# Nanobody substitutions against a DUF2849 domain-containing protein

The target, a DUF2849 domain-containing protein from Emcibacteraceae: MSEKQIITANHLQNGLNVYYVESADSVTWDQDSAAASQFDKEEIEEALHRAAESEKNNVVVGIYAIAADDDSAREKIRAQGPSIKYGHEVN

The starting nanobody (VHH), numbered sequentially along the chain: EVQLVESGGGLVQPGGSLRLSCTTSTSLSNIYLLGWYRQAPGKQRELVASIYSGGSTYYADSMKGRFTISRDNARNTVFLEMNNLTTEDTAVYYCNAIVLRARSPSASYWGQGTQVTVSS

Structure prediction before any mutation:
């Protein structure tokens, strides 16, 4: 059974966490991780290469692959956006 | 573990200028991207300007050359010079820092924000 991965980044225009979605004719970045395209381990490196065009075009920053069902405390904190506390860790 | 503190907001008349400051708790060389965002009541937060660790800058199209981002590495401070302000620039302005990590998604840190009010 292969593990599926999704691709995440920070959206430049609004500062929020977003997730890579590709279809036959388009690439988008969605705030809902459930909408993200999923890749197996044989696909993920090429998918990251395709997603990198969005960073070159100033759409996102910090492109990174994560497990499709990652619910670690650090990822949940990162995904929530701005903290109500000054400069506290969001990682 | 990066703290960001904004300052320099306040009340200003239309046509006026302000300079915002964002002081970070770490060297700016540790931060990949620093940005200014703003959020007006009832509106979504939007990018104003960003500066990369290498010094290149990015501005949202709506700022039209009225705003300038700059930094002072010695003081761990990033600035936003705002000129020719209008009531549409009234918002809370936030500083954001993106820190890249070798084996994890990037970390994102926000300040509490500073209010800018443009009113006659």
């Amino acid at each position: 059974m292969s593990e599926k991965q999704i691709i995440t980044a920070n959206h430049l225009q609004n500062g929020l966490n977003v997730y890579y979605v590709e279809s036959a004719d388009s690439v988008t970045w969605d705030q809902d991780s459930a909408a993200a395209s999923q890749f197996d381990k044989e696909e993920i490196e090429e998918a990251l290469h395709r997603a990198a065009e969005s960073e070159k075009n100033n759409v996102v920053v910090g492109i990174y692959a994560i497990a499709a069902d990652d619910d670690s405390a650090r990822e949940k904190i990162r995904a929530q956006g701005p903290s109500i506390k000054y400069g506290h860790e969001v990682n | 573990e990066v703290q960001l503190v904004e300052s320099g907001g306040g009340l200003v008349q239309p046509g006026g200028s302000l300079r915002l400051s964002c002081t970070t708790s770490t060297s700016l060389s540790n931060i990949y991207l620093l940005g200014w965002y703003r959020q007006a009541p009832g509106k979504q937060r939007e990018l104003v300007a960003s500066i990369y660790s290498g010094g290149s800058t990015y501005y949202a199209d709506s700022m039209k050359g009225r705003f300038t981002i700059s930094r002072d590495n010695a003081r761990n401070t990033v600035f936003l010079e705002m000129n020719n302000l209008t009531t549409e620039d009234t918002a809370v302005y936030y500083c954001n820092a993106i820190v890249l990590r070798a084996r994890s998604p990037s970390a994102s840190y926000w300040g509490q924000g500073t209010q800018v009010t443009v009113s006659s």

Every structure and effect described here was predicted by computation, and no binding was measured.

1. The first design combined Tyr58→Phe in CDR2 with Asn96→His and Ser106→Gly in CDR3. Tyr58 had packed against target Leu12 and Asn58, Asn96 had no stable contact, and Ser106 had hydrogen-bonded to target Asn10. Predicted affinity was higher, and this became the baseline. In a shifted pose, Phe58 kept both partners, His96 packed on target Asn10, and Gly106 grazed target Tyr64. Binder Tyr32 and Pro105 gained contact with target Gly62, while binder Arg103 lost its backbone hydrogen bond to target Tyr64. The new packing may have outweighed the lost bonds, but no single substitution could be credited.

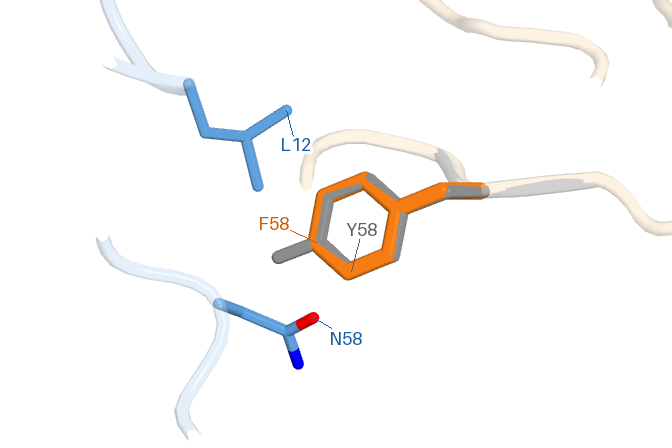
Tyr58→Phe beside target Leu12 and Asn58, with the old binder laid onto the new pose; the old side chain is gray, the new one orange and target residues blue. These views use one predicted model apiece and draw its polar contacts as dashes; some don't hold up in repeat predictions, and the text doesn't count them.

2. Ser50→Pro in CDR2 came with Ser108→Tyr and Tyr109→Trp in CDR3. Ser50 had lightly touched target Leu12, Ser108 had brushed target Asn10 and Asn17, and Tyr109 had no lasting partner. The design had lower predicted affinity and was dropped. Tyr108 packed on both asparagines and hydrogen-bonded to the Asn10 backbone, and binder His96 also bonded to that residue. Pro50 and Trp109 made no steady contact. However, the pose moved, and binder Tyr32, Leu33 and Pro105 lost their packing on target Val61 and Gly62, which probably cost more than was gained.

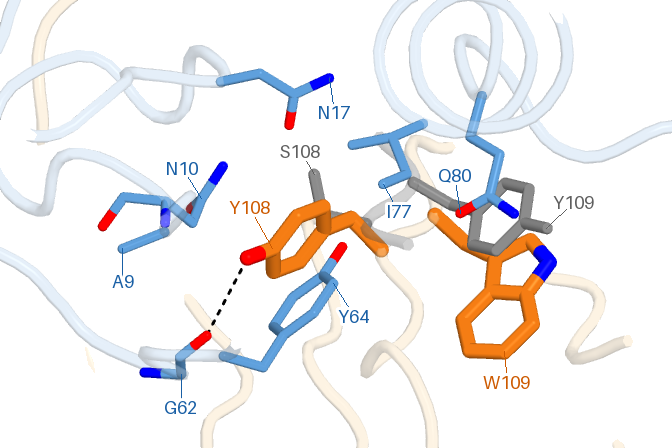
Ser108→Tyr and Tyr109→Trp, with target residues including Asn10, Asn17 and Tyr64.

3. The next substitutions were Tyr52→Leu in CDR2, His96→Asn and Gly106→Asn. Tyr52 had skimmed target Glu55 and Val61, His96 had rested on target Asn10, and Gly106 had grazed target Tyr64. Predicted affinity was far lower, and the baseline stayed. No reliable pose emerged, so new contacts could not be read. Losing two rings or crowding the loop at position 106 could each have contributed.

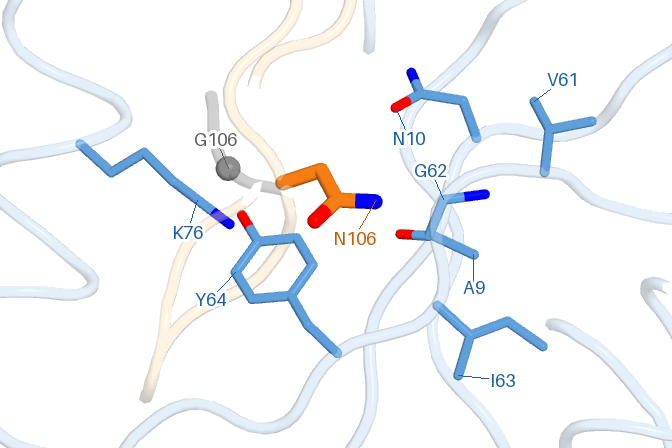
Gly106→Asn laid onto the baseline pose, near target Asn10, Gly62 and Tyr64.

4. Tyr32→Ile in CDR1 was joined by Ser50→Asn and Ser108→Thr. Tyr32 had hydrogen-bonded to target Glu55 and packed on target Gly62, whereas the serines had only faint contacts, with target Leu12 and with Asn10 and Asn17 respectively. This gave much lower predicted affinity and was discarded. The nanobody could not be placed with confidence. Isoleucine lacks tyrosine's hydroxyl and flat ring, making position 32 a plausible but unproven cause.

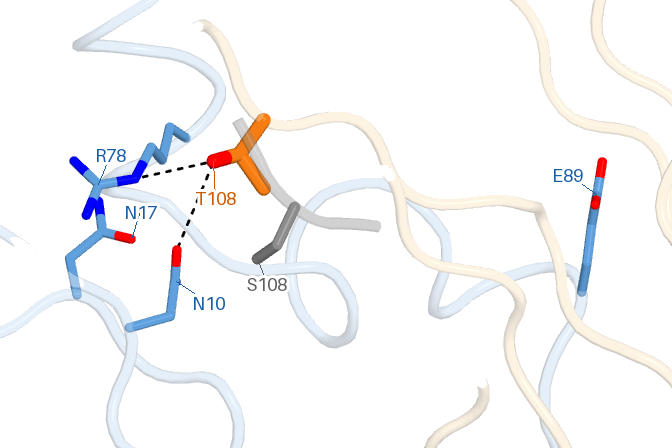
Ser108→Thr, with target Asn10, Asn17, Arg78 and Glu89.

5. This design carried Phe58→Arg, Gly106→Val and Tyr109→His. Phe58 had lain against target Leu12 and Asn58, Gly106 had just reached target Tyr64, and Tyr109 had no stable contact. Predicted affinity fell far below that of the baseline, which was retained. The model found no dependable pose. A charged arginine may have suited the leucine poorly, and branched valine may have restricted the loop.

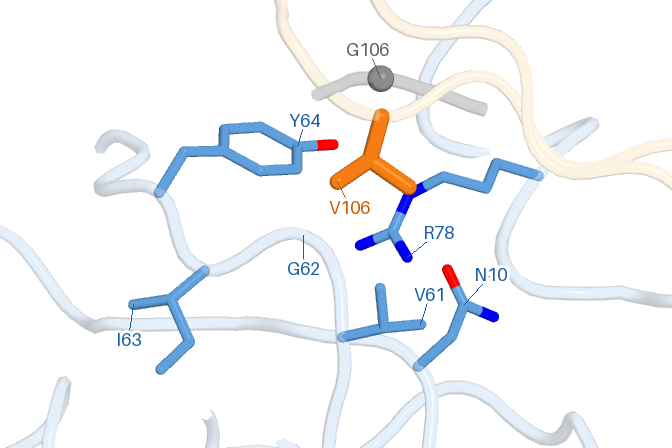
Gly106→Val, with target residues including Asn10, Gly62 and Tyr64.

6. Pro105→Leu was tested alone, at a CDR3 position that had packed on target Gly62. The result was a far lower predicted affinity, and proline stayed. No credible complex was obtained. Proline restrains the backbone while offering a compact nonpolar surface, and the larger, more flexible leucine probably could not do both jobs.

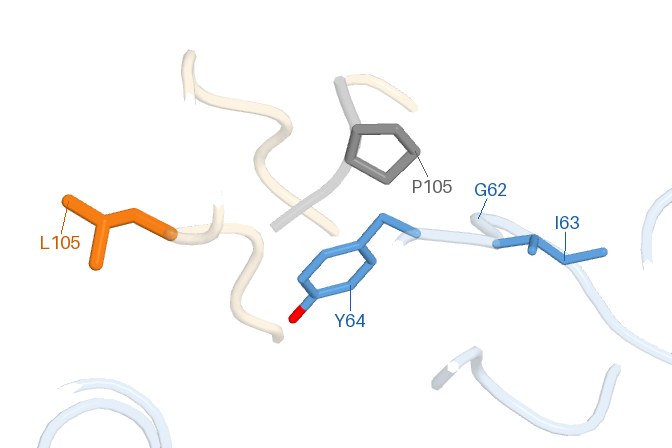
Pro105→Leu laid onto the baseline pose, beside target Gly62, Ile63 and Tyr64.

7. Gly106→Ser restored the starting residue where glycine had made only slight contact with target Tyr64. Predicted affinity was much lower, so glycine was kept. The pose became uncertain. Serine had been accommodated in the starting design, so the need for glycine seemed to depend on context. With His96 and Phe58 present, the loop may have required glycine's small size or backbone freedom.

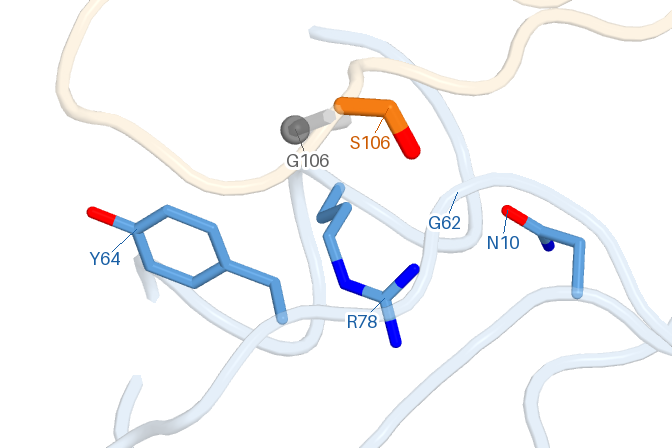
Gly106→Ser, with target Asn10, Gly62, Tyr64 and Arg78.

8. Leu33→Pro in CDR1 was paired with Phe58→His. Leu33 had packed on target Val61, and Phe58 on target Leu12 and Asn58. The pair left predicted affinity far lower and was not carried forward. There was no trustworthy pose to inspect. Proline removes a backbone NH and shortens the side chain, so it may have distorted CDR1 and lost the valine contact, although the two substitutions were not separated here.

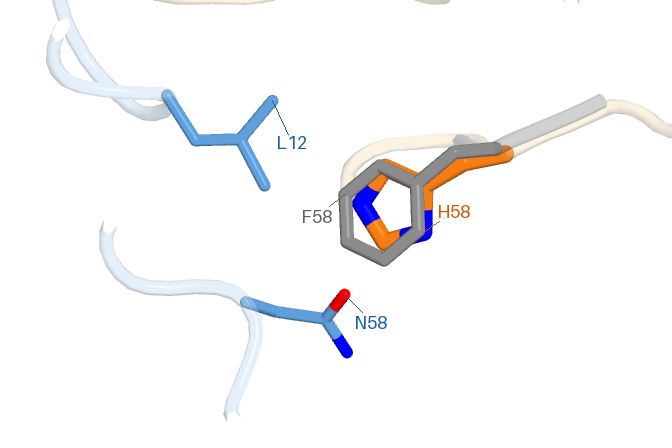
Phe58→His laid onto the baseline pose, next to target Leu12 and Asn58.

9. Ser108→Arg replaced a small residue that had brushed target Asn10 and Asn17. Predicted affinity came out far lower, and the baseline was unchanged. No convincing binding arrangement was found. A long, charged side chain may have been hard to accommodate beside these neutral residues, so light contact did not necessarily mean spare room.

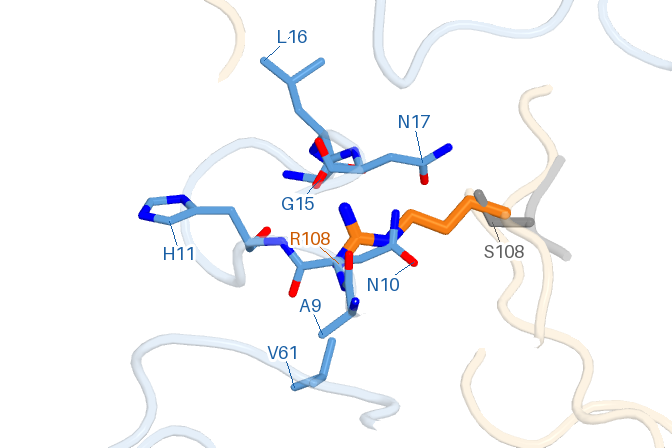
Ser108→Arg laid onto the baseline pose, near target Asn10, Gly15 and Asn17.

10. Tyr109→His, previously part of design 5, was now made alone at a position with no steady target contact. Predicted affinity was higher, and this design became the baseline. His109 had no stable partner either, but neighbouring Ser108 gained a hydrogen bond to target Asn10. The benefit was probably indirect, through the positioning of CDR3. It also suggested that the other substitutions had caused the loss in design 5.

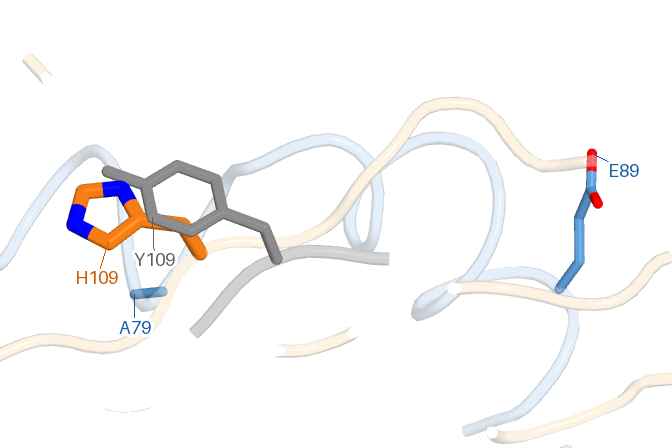
Tyr109→His, with target Ala79 and Glu89.

11. Phe58→Tyr, a return to the starting residue, accompanied Ala107→Pro in CDR3. Phe58 had packed on target Leu12 and Asn58, and Ala107 on target Arg74. Together they gave higher predicted affinity, and both entered the baseline. Tyr58 kept the same partners, while Pro107 packed on target Tyr64. Binder Arg101 also gained packing on that tyrosine and no longer lay close to the like charge of target Arg74. Proline may have steadied the loop against the aromatic ring and eased repulsion, though its effect was not isolated.

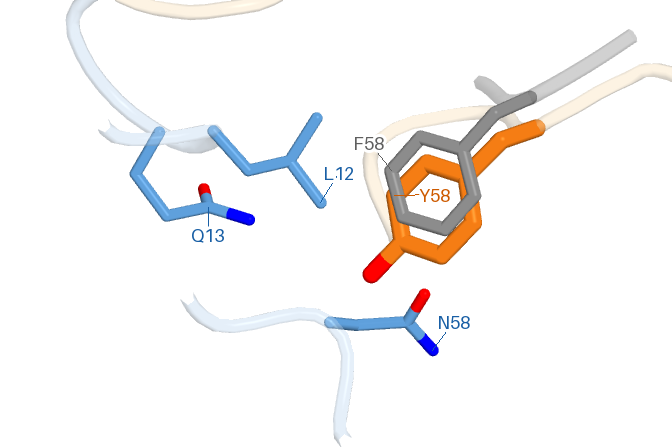
Phe58→Tyr, with target Leu12, Gln13 and Asn58.

12. Tyr32→Gly, Leu33→Ile and Pro107→Leu were made together. Tyr32 had hydrogen-bonded to target Glu55 and packed on it and on Gly62. Leu33 had contacted target Val61, and Pro107 target Tyr64. Predicted affinity was far lower, and none was adopted. The model gave no reliable placement. Removing the tyrosine ring, reshaping its neighbour and loosening CDR3 may have disturbed several contacts at once.

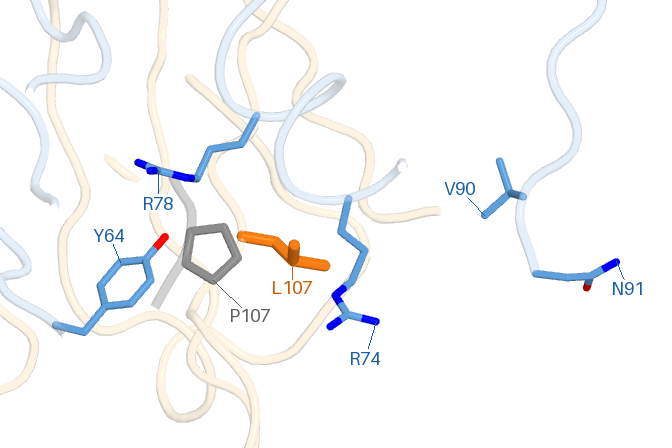
Pro107→Leu, with target residues including Tyr64, Arg74 and Arg78.

13. Tyr32→Lys changed only the residue that had bonded to target Glu55 and packed against Glu55 and Gly62. Lysine gave lower predicted affinity, so tyrosine remained. Lys32 formed a salt bridge with target Glu55 but did not reproduce the packing. Binder Tyr52 also lost its hydrogen bond to that glutamate, and binder Arg101 lost contact with target Tyr64. A matching charge apparently could not replace a ring that both packed and hydrogen-bonded.

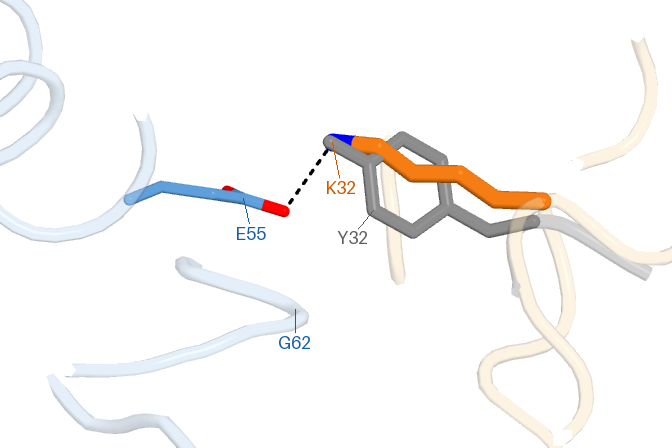
Tyr32→Lys, beside target Glu55 and Gly62.

14. This design combined Tyr52→Gly, Ser108→Thr and His109→Leu. Tyr52 had hydrogen-bonded to target Glu55 and Ser108 to target Asn10, while His109 had no lasting contact. Much lower predicted affinity followed, and the baseline held. The pose shifted, Gly52 and Leu109 had no steady partners, and Thr108 only skimmed target Asn10 and Asn17. Binder Arg101 also came away from target Tyr64. Losing both hydrogen bonds was a likely contributor.

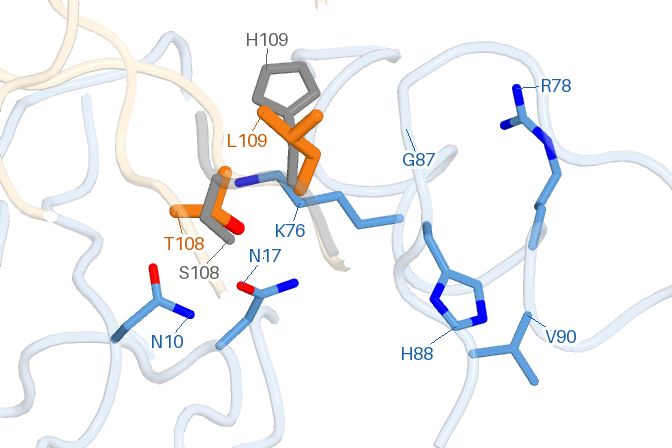
Ser108→Thr and His109→Leu, with target residues including Asn10, Asn17 and Arg78.

15. Tyr52→Pro was combined with Arg101→Tyr and Pro105→Val. The old residues had, respectively, bonded to target Glu55, packed on target Tyr64 and packed on target Gly62. Predicted affinity was again far lower, and the design was set aside. Val105 touched both target Gly62 and Tyr64, and binder Tyr37 gained packing on target Leu12. However, Pro52 and Tyr101 made no stable contacts, and binder His96 left target Asn10. The added packing apparently did not compensate for losses across CDR2 and CDR3.

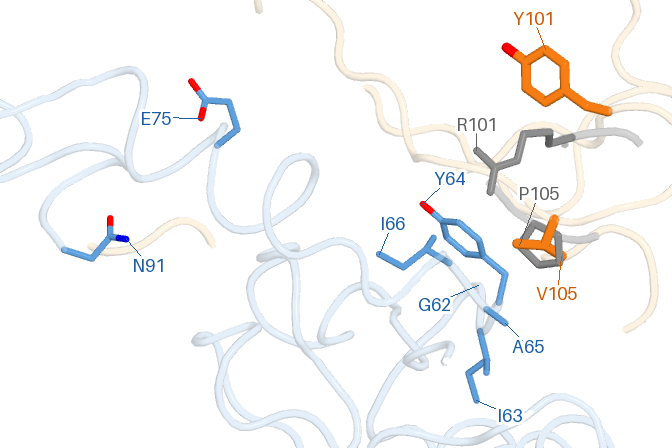
Pro105→Val and Arg101→Tyr, with target residues including Gly62, Tyr64 and Ile66.

16. Tyr58→His exchanged the ring that had packed on target Leu12 and Asn58. Predicted affinity was essentially unchanged, and the baseline kept tyrosine. His58 retained both contacts, suggesting that this site accepted several kinds of flat ring. That made Leu33→Pro the likelier cause of the loss in design 8, although the baseline had changed since then.

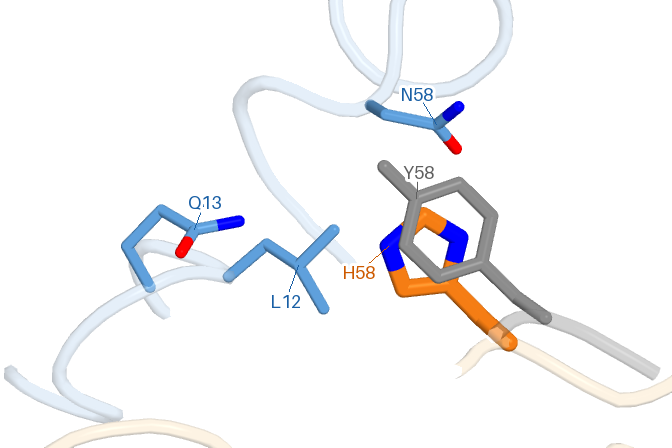
Tyr58→His, with target Leu12, Gln13 and Asn58.

The best design overall was design 11: EVQLVESGGGLVQPGGSLRLSCTTSTSLSNIYLLGWYRQAPGKQRELVASIYSGGSTYYADSMKGRFTISRDNARNTVFLEMNNLTTEDTAVYYCHAIVLRARSPGPSHWGQGTQVTVSS

It differed from the start by Asn96→His, Ser106→Gly, Ala107→Pro and Tyr109→His, all in CDR3. Its predicted affinity was far higher, and its interface was modelled with confidence.

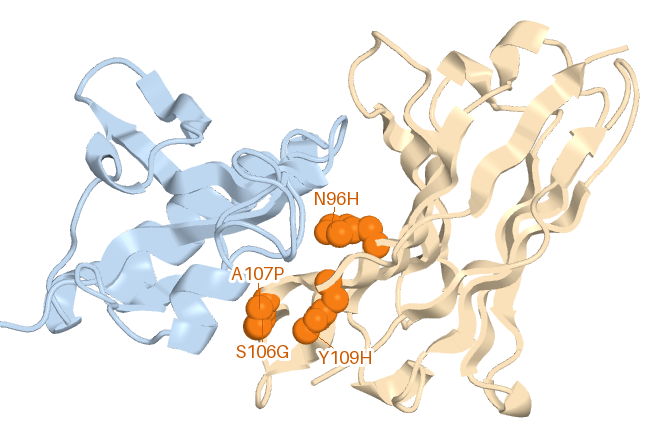
The final complex, with the target pale blue, the binder pale orange and side chains that differ from the start shown as orange spheres.

Against this target, the predictions favored tyrosines at binder positions 32 and 52 to hydrogen-bond with target Glu55, and nonpolar Leu33 and Ile98 against target Val61. Target Leu12 and Asn58 accepted tyrosine, phenylalanine or histidine at binder position 58. Framework residues Tyr37, Leu47 and Trp110 covered the target stretch from Leu12 to Gly15, with backbone hydrogen bonds to Leu12 and Gln13, but were never varied.

In CDR3, the predictions favored a compact Pro105–Gly106–Pro107 segment against target Gly62 and Tyr64, with binder Arg101 also on that tyrosine. Target Asn10 was met by the ring of binder His96 and the small hydroxyl side chain of Ser108, apparently helped indirectly by His109.

Single substitutions argued against leucine at binder position 105, even serine at 106 in this loop, arginine at 108 and lysine at 32. Combined substitutions also cautioned, less conclusively, against proline at 33, 50 or 52 and against removing the ring at 52. New contacts were generally not favored when they came at the cost of established packing.